# A nanobody against a carboxypeptidase regulatory-like domain

The target was a carboxypeptidase regulatory-like domain-containing protein from Planctomycetaceae, possibly a single domain of it, and the binder was a 118-residue nanobody.

Target sequence: MNSFIRPRLAGAVLLALFISAGCGGKSEDLPETVAVSGVVTYKGNPVPEATIMLYPVQGRKPASGRSDAEGKFTLTTFNKDDGALPGEHQVTVNAFQSTPEGVSMKSSIPTKYSNPSSSPLKVTVSETEPELKLELTD

Starting nanobody: EVQLVESGGGLVQPGGSLTLSCAASGSLSDFYAMAWYRQAPGKKRELVAGIIGDVVTIYADSVKGRFTISRDNAKNSVYLQMNSLRAEDTAVYYCAVQGYGDDDPEHWGQGTLVTVSS

Structure prediction before any mutation:
């Protein structure tokens, strides 16, 4: 009386039909993302022109954004401002000192935030918490 | 100890292109950043381009849109593609690496001369 033992055979037949019928490449095959914005500060001060990267723990495509003069940013993964993949992310932040002589490789924030394998920043991306507060410390 | 060796310098006419290469004798993955600097006669050495990790890049305003920095971790190398070269790009170009927590590069190459002249 256990008809549930045979669901496996039906799935194989359906997969074969889809392979033969619908092999079109469309730009609409992108994974769904969650819109994300945030603010980055260091010692309570906004960090302008910072590059923020979110590396998903599960998934392959990082999200990125750049902060404005007030330390505010939005994230992009596939299409502008579409946010990030849901779930946990390792976060990096990079920002450089500006001089009158031009651009500098001297960091304006602690460089521990620049390494994706050791940065102390982790966030969870979800629809219920669409704004991130990245409060950087020494 | 890492050693850096630049190549690809030479004489080129204005509007031309060159690719500079920097090969490292040690792993580049342990460093915060790799960069290209240049020093023209009578001028201070200046940052041209930097790459932090694999994806974060920085450029001097004078080279934005013309120069591209990249790295190849499998070849333990960093590159500078220079397009639309101008006379003011004439300089000795140096590859450098910078450690975490450092304000300045800790290792430098010997440099490669780029001359842009008609």
């Amino acid at each position: 009386m256990n008809s549930f033992i045979r669901p496996r055979l039906a799935g194989a037949v359906l997969l074969a039909l889809f392979i033969s019928a619908g092999c079109g490449g469309k730009s609409e095959d992108l994974p769904e993302t969650v819109a994300v914005s945030g603010v980055v500060t260091y010692k309570g001060n906004p960090v302008p022109e910072a590059t923020i990267m979110l590396y998903p723990v599960q998934g392959r495509k990082p999200a990125s954004g750049r902060s404005d003069a007030e330390g505010k940013f939005t994230l992009t993964t596939f299409n502008k401002d579409d946010g990030a993949l849901p779930g946990e992310h390792q976060v990096t932040v990079n920002a450089f000192q500006s001089t009158p002589e031009g651009v500098s490789m001297k960091s304006s924030i602690p460089t521990k935030y620049s390494n994706p394998s050791s940065s102390p920043l982790k966030v969870t991306v979800s629809e219920t918490e669409p704004e991130l507060k990245l409060e950087l410390t020494d | 100890e890492v050693q850096l060796v630049e190549s690809g310098g030479g004489l080129v006419q204005p509007g031309g292109s060159l690719t500079l290469s920097c090969a490292a004798s040690g792993s580049l993955s342990d460093f915060y950043a790799m960069a290209w600097y240049r020093q023209a006669p009578g001028k201070k050495r200046e940052l041209v381009a930097g790459i932090i990790g694999d994806v974060v890049t920085i450029y001097a305003d004078s080279v934005k849109g013309r120069f591209t920095i990249s790295r190849d971790n499998a070849k333990n190398s960093v590159y500078l593609q220079m397009n639309s070269l101008r006379a003011e790009d004439t300089a000795v170009y140096y590859c450098a690496v910078q450690g975490y927590g450092d304000d300045d590069p800790e290792h430098w190459g010997q440099g490669t001369l780029v001359t842009v002249s008609s």

The site combined target strands (T51, M53, Y55, T92, N94), a helix (T111, K112, S114) and loops (F96, V103 to S107, N115, P116). The nanobody's framework residue L47 and CDR2 residues I52 and I58 gathered around target M105, while CDR1 and CDR3 met the helix. Numbering is sequential along each chain and follows no antibody scheme.

All structures and outcomes were computed, and none was confirmed by experiment. Each round made one swap in the working design, the best so far, and only improvements were carried forward.

## Round 1: D103I

D103 in CDR3 formed a salt bridge with target K106. With isoleucine there, the nanobody was predicted to be a far weaker binder than the working design. No reliable pose emerged, but losing the negative charge opposite the lysine was a likely cause.

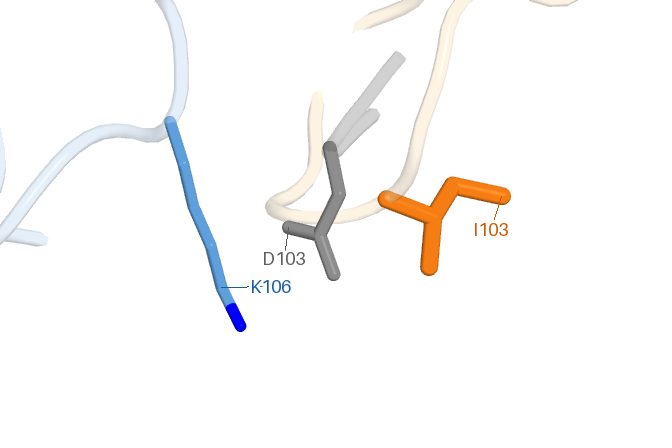
D103I beside target K106, with the old side chain gray, the new one orange and target residues blue. Throughout, dashed lines are the polar contacts of just the one model drawn; the description keeps to bonds found in a majority of the models.

## Round 2: Y100F

Y100 in CDR3 lay against target T111 and N115 and hydrogen-bonded to the latter. The phenylalanine variant was modelled as binding less strongly than the working design. Its ring only grazed target T111, S114 and S118, suggesting that the hydroxyl had helped to seat it.

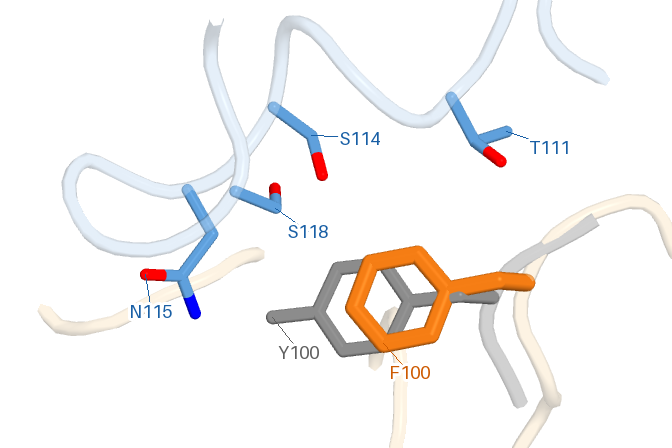
Y100F with target T111, S114, N115 and S118.

## Round 3: G50D

G50 in CDR2 made glancing contact with target M105. With aspartate, computed binding was far weaker than that of the working design. The complex could not be placed with confidence; a charged group was probably hard to accommodate so near the nonpolar methionine.

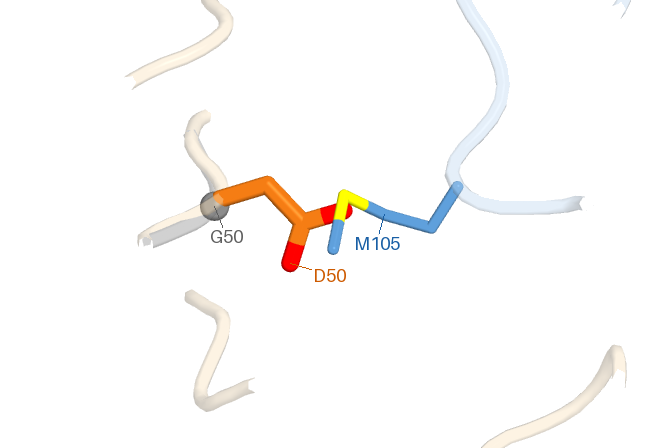
G50D near target M105, with the variant laid onto the earlier design's pose.

## Round 4: V55F

The nanobody's V55, in CDR2, brushed target M53 and Y55. The prediction was that phenylalanine left binding about unchanged, so valine stayed. The ring rested on target M53 and P62, but this added contact brought no evident benefit.

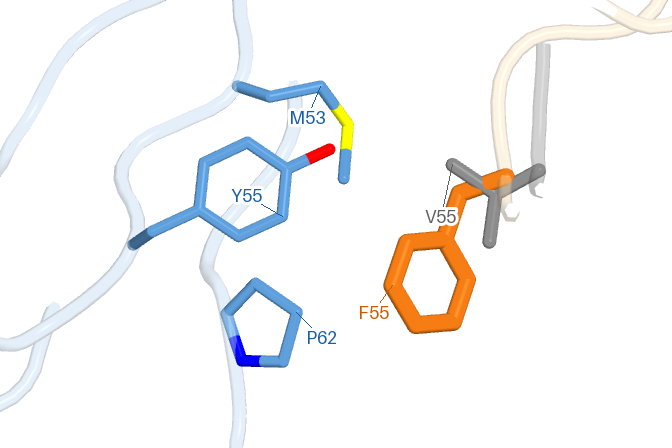
V55F with target M53, Y55 and P62.

## Round 5: Q98M

Q98 in CDR3 only just reached target M105. The methionine variant was predicted to be a much weaker binder than the working design. It had no dependable pose, and the slight original contact did not explain so large a loss.

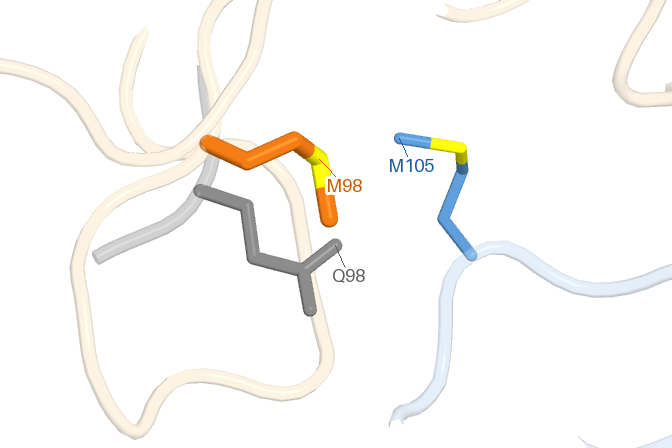
Q98M beside target M105.

## Round 6: I58W

I58 in CDR2 sat against target F96, V103 and M105. With tryptophan, the nanobody was expected to bind less strongly than the working design. Its placement was uncertain, and the indole may have been too bulky for this nonpolar patch.

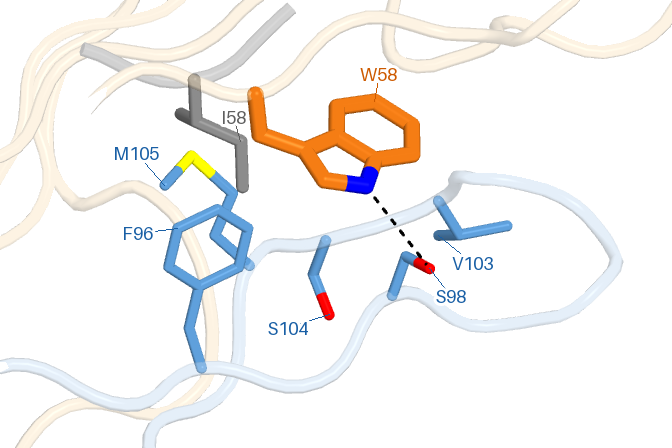
I58W with target F96, S98, V103, S104 and M105.

## Round 7: G101F

G101 in CDR3 hydrogen-bonded through its backbone to target T111. Modelled binding of the phenylalanine variant fell far below that of the working design. No trustworthy pose was found. A large side chain plausibly obstructed the backbone's close approach to the helix.

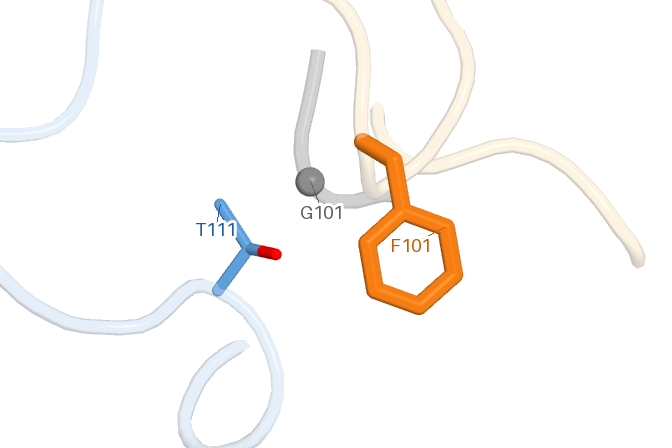
G101F beside target T111.

## Round 8: D103W

This swap put tryptophan in place of D103, the salt-bridge partner of target K106. It was predicted to weaken binding greatly, and the pose was unresolved. Neither an aliphatic nor an aromatic group had replaced aspartate successfully, which pointed to a role for its charge.

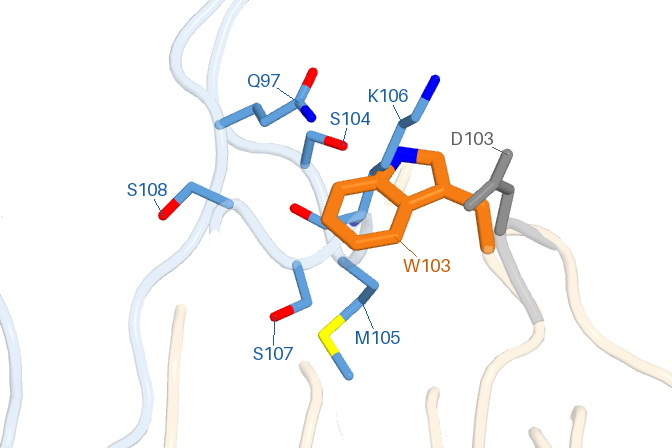
D103W laid onto the earlier design's pose, with target Q97 and S104 to S108.

## Round 9: V55G

Glycine removed the side chain with which the nanobody's V55 skimmed target M53 and Y55. The variant was a stronger predicted binder and became the working design.

G55 had no persistent target contact. Elsewhere, the nanobody's Y32 gained a hydrogen bond to the backbone of target M105, and its A33 and A35 settled against that methionine. Its I52 lost contact with M105, and Y100 lost the hydrogen bond to target N115. Since a larger side chain had made little difference, the benefit may have come from backbone freedom that let the interface resettle.

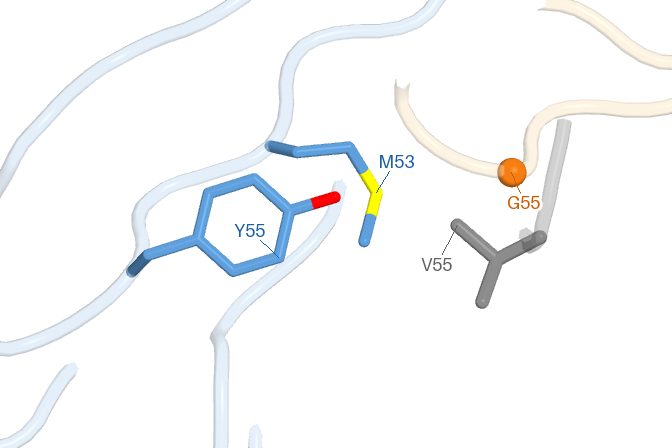
V55G with target M53 and Y55.

## Round 10: D54I

D54 in CDR2 hydrogen-bonded to target T92 and N94 and, through its backbone, to Y55; it also leaned on T92 and P116. The isoleucine variant was computed to bind far less strongly than the working design.

I54 touched target Y55 and P116 but made none of those bonds. The nanobody's Y32 also lost its bond to target M105, while Y100 traded packing against target N115 for a hydrogen bond. The polar strand residues apparently needed a polar partner.

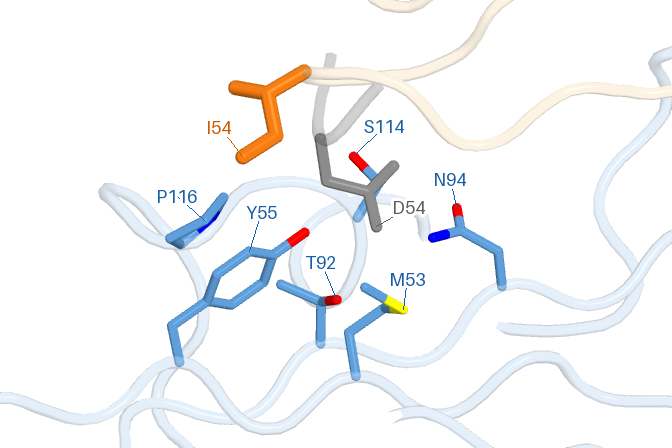
D54I with target M53, Y55, T92, N94, S114 and P116.

## Round 11: D54N

The same aspartate, bonded to target Y55, T92 and N94, was swapped for asparagine. Predicted binding was stronger than that of the working design, and D54N was carried forward with V55G.

N54 kept those hydrogen bonds and added one between its backbone and that of target S114. The nanobody's I52 now met target N94, and V56 lay against T51 and F96. Its A33 and A35 left target M105, and D103 no longer rested against K106. An amide resembles a carboxylate in size but can donate as well as accept hydrogen bonds, and it probably cost less to bury among these uncharged partners.

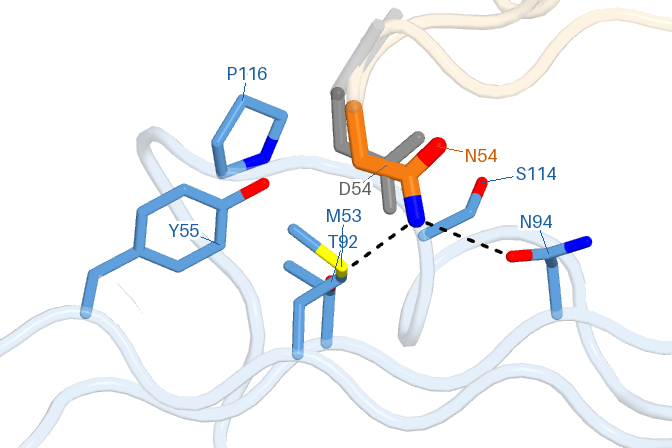
D54N with target M53, Y55, T92, N94, S114 and P116.

## Round 12: Y59M

Y59 in CDR2 lightly touched target V103. Methionine was expected to weaken binding relative to the working design. M59 made the same marginal contact, so the contacts left the loss unexplained.

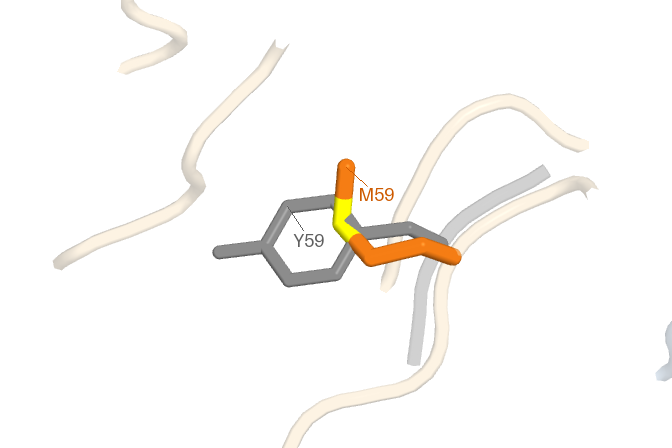
Y59M, with no target residue near enough to be drawn.

## Round 13: I58Q

Glutamine replaced the nanobody's I58, which adjoined target F96, V103 and M105. The variant was modelled as a stronger binder and became the working design.

Q58 stayed against target F96 and M105 and formed a hydrogen bond to the backbone of S104. Slimmer than the tryptophan tried earlier, glutamine seemed able to cover the nonpolar side chains while its amide reached the polar main chain beside them.

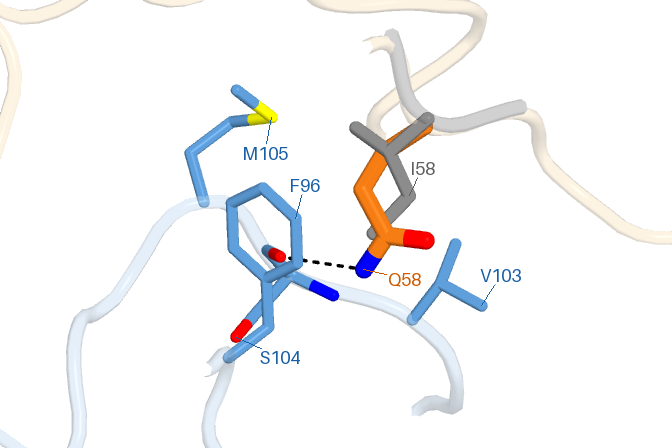
I58Q with target F96, V103, S104 and M105.

## Round 14: Y100L

The nanobody's Y100 still rested on target T111 and N115. With leucine, the variant was predicted to bind much less strongly than the working design.

L100 retained only T111. The nanobody's Y32 moved from target M105 and T111 to N94 and F96, its A33 met M105, and its N54 lost the bond to T92. Together with Y100F, this suggested that the whole tyrosine, ring and hydroxyl, helped hold the nanobody in position.

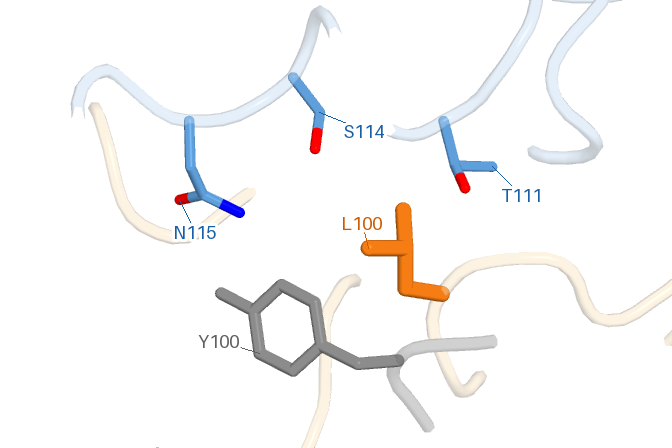
Y100L with target T111, S114 and N115, the old binder laid onto the new pose.

## Round 15: G101R

Arginine took the place of G101, whose backbone bonded to target T111. Computed binding was far weaker than that of the working design.

R101 found no lasting partner. New hydrogen bonds from the nanobody's Y100 to target T111 and N115, and contact between its Y32 and target S114, did not compensate. As with phenylalanine, the loop probably needed glycine's small size or backbone flexibility.

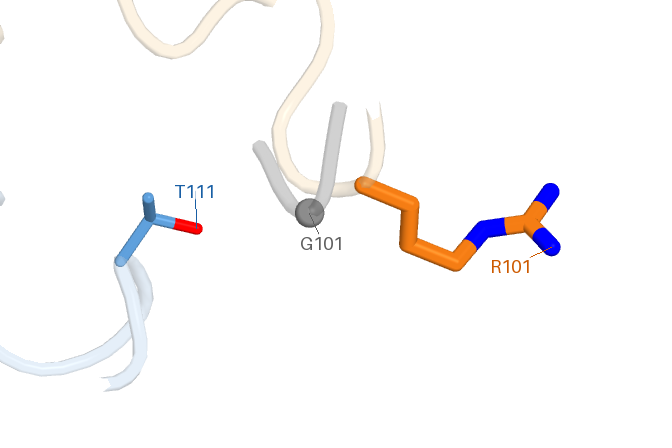
G101R beside target T111.

## Round 16: Y32K

Y32 in CDR1 lay on target T111 and hydrogen-bonded to the backbone of M105. The prediction was that lysine sharply weakened binding.

K32 merely grazed target N94 and S114. The nanobody's N54 lost its hold on target T92 and N94 and met M53, while its D61 engaged target E101. A flexible, charged chain apparently could not stand in for a ring spanning helix and loop, and the disturbance reached CDR2.

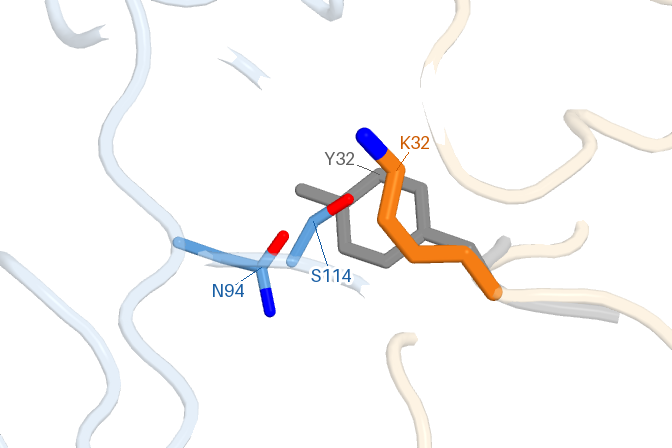
Y32K with target N94 and S114, the old binder laid onto the new pose.

## Round 17: Q98V

Valine replaced the nanobody's Q98, at the fringe of target M105. The variant was a far weaker predicted binder than the working design. V98 had no stable target contact, although D103 returned to lie against target K106. These contacts did not account for the loss. Since methionine had also fared badly, the glutamine amide may have supported the shape of CDR3.

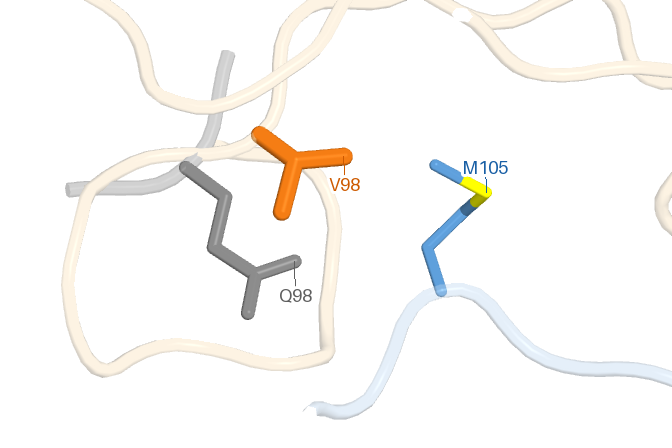
Q98V beside target M105.

## The resulting design

The best design carried V55G, D54N and I58Q. It was predicted to bind far more strongly than the starting nanobody, and its interface was modelled with confidence.

Final nanobody: EVQLVESGGGLVQPGGSLTLSCAASGSLSDFYAMAWYRQAPGKKRELVAGIIGNGVTQYADSVKGRFTISRDNAKNSVYLQMNSLRAEDTAVYYCAVQGYGDDDPEHWGQGTLVTVSS

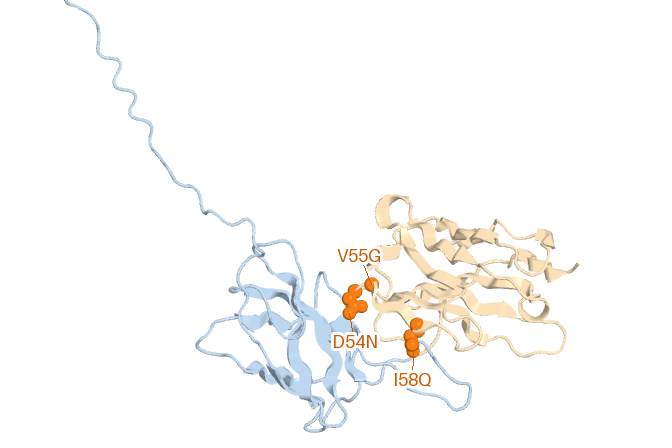
The whole final complex, with the target pale blue, the binder pale orange and the side chains that differ from the start as orange spheres.

## What this target wants from a binder

The predictions favored neutral amides in CDR2: N54 to hydrogen-bond with target Y55, T92, N94 and S114, and Q58 to cover target F96 and M105 while bonding to the S104 backbone. Glycine did best of the residues tried at binder position 55. The nanobody's L47, I52 and V56 supplied nonpolar packing, though they were never varied.

At the target helix, the predictions favored tyrosines at binder positions 32 and 100 and glycine at 101, all meeting target T111. They also favored keeping the nanobody's G50, Y59 and Q98, despite their slight contacts, and D103, although its swaps were tested only in the starting design and it was not among the final design's main contacts.

The changes to avoid, by these predictions, were hydrophobic replacements at 54, 98 and 103, large side chains at 101, tryptophan at 58, aspartate at 50 and loss of the tyrosine at 32, 59 or 100.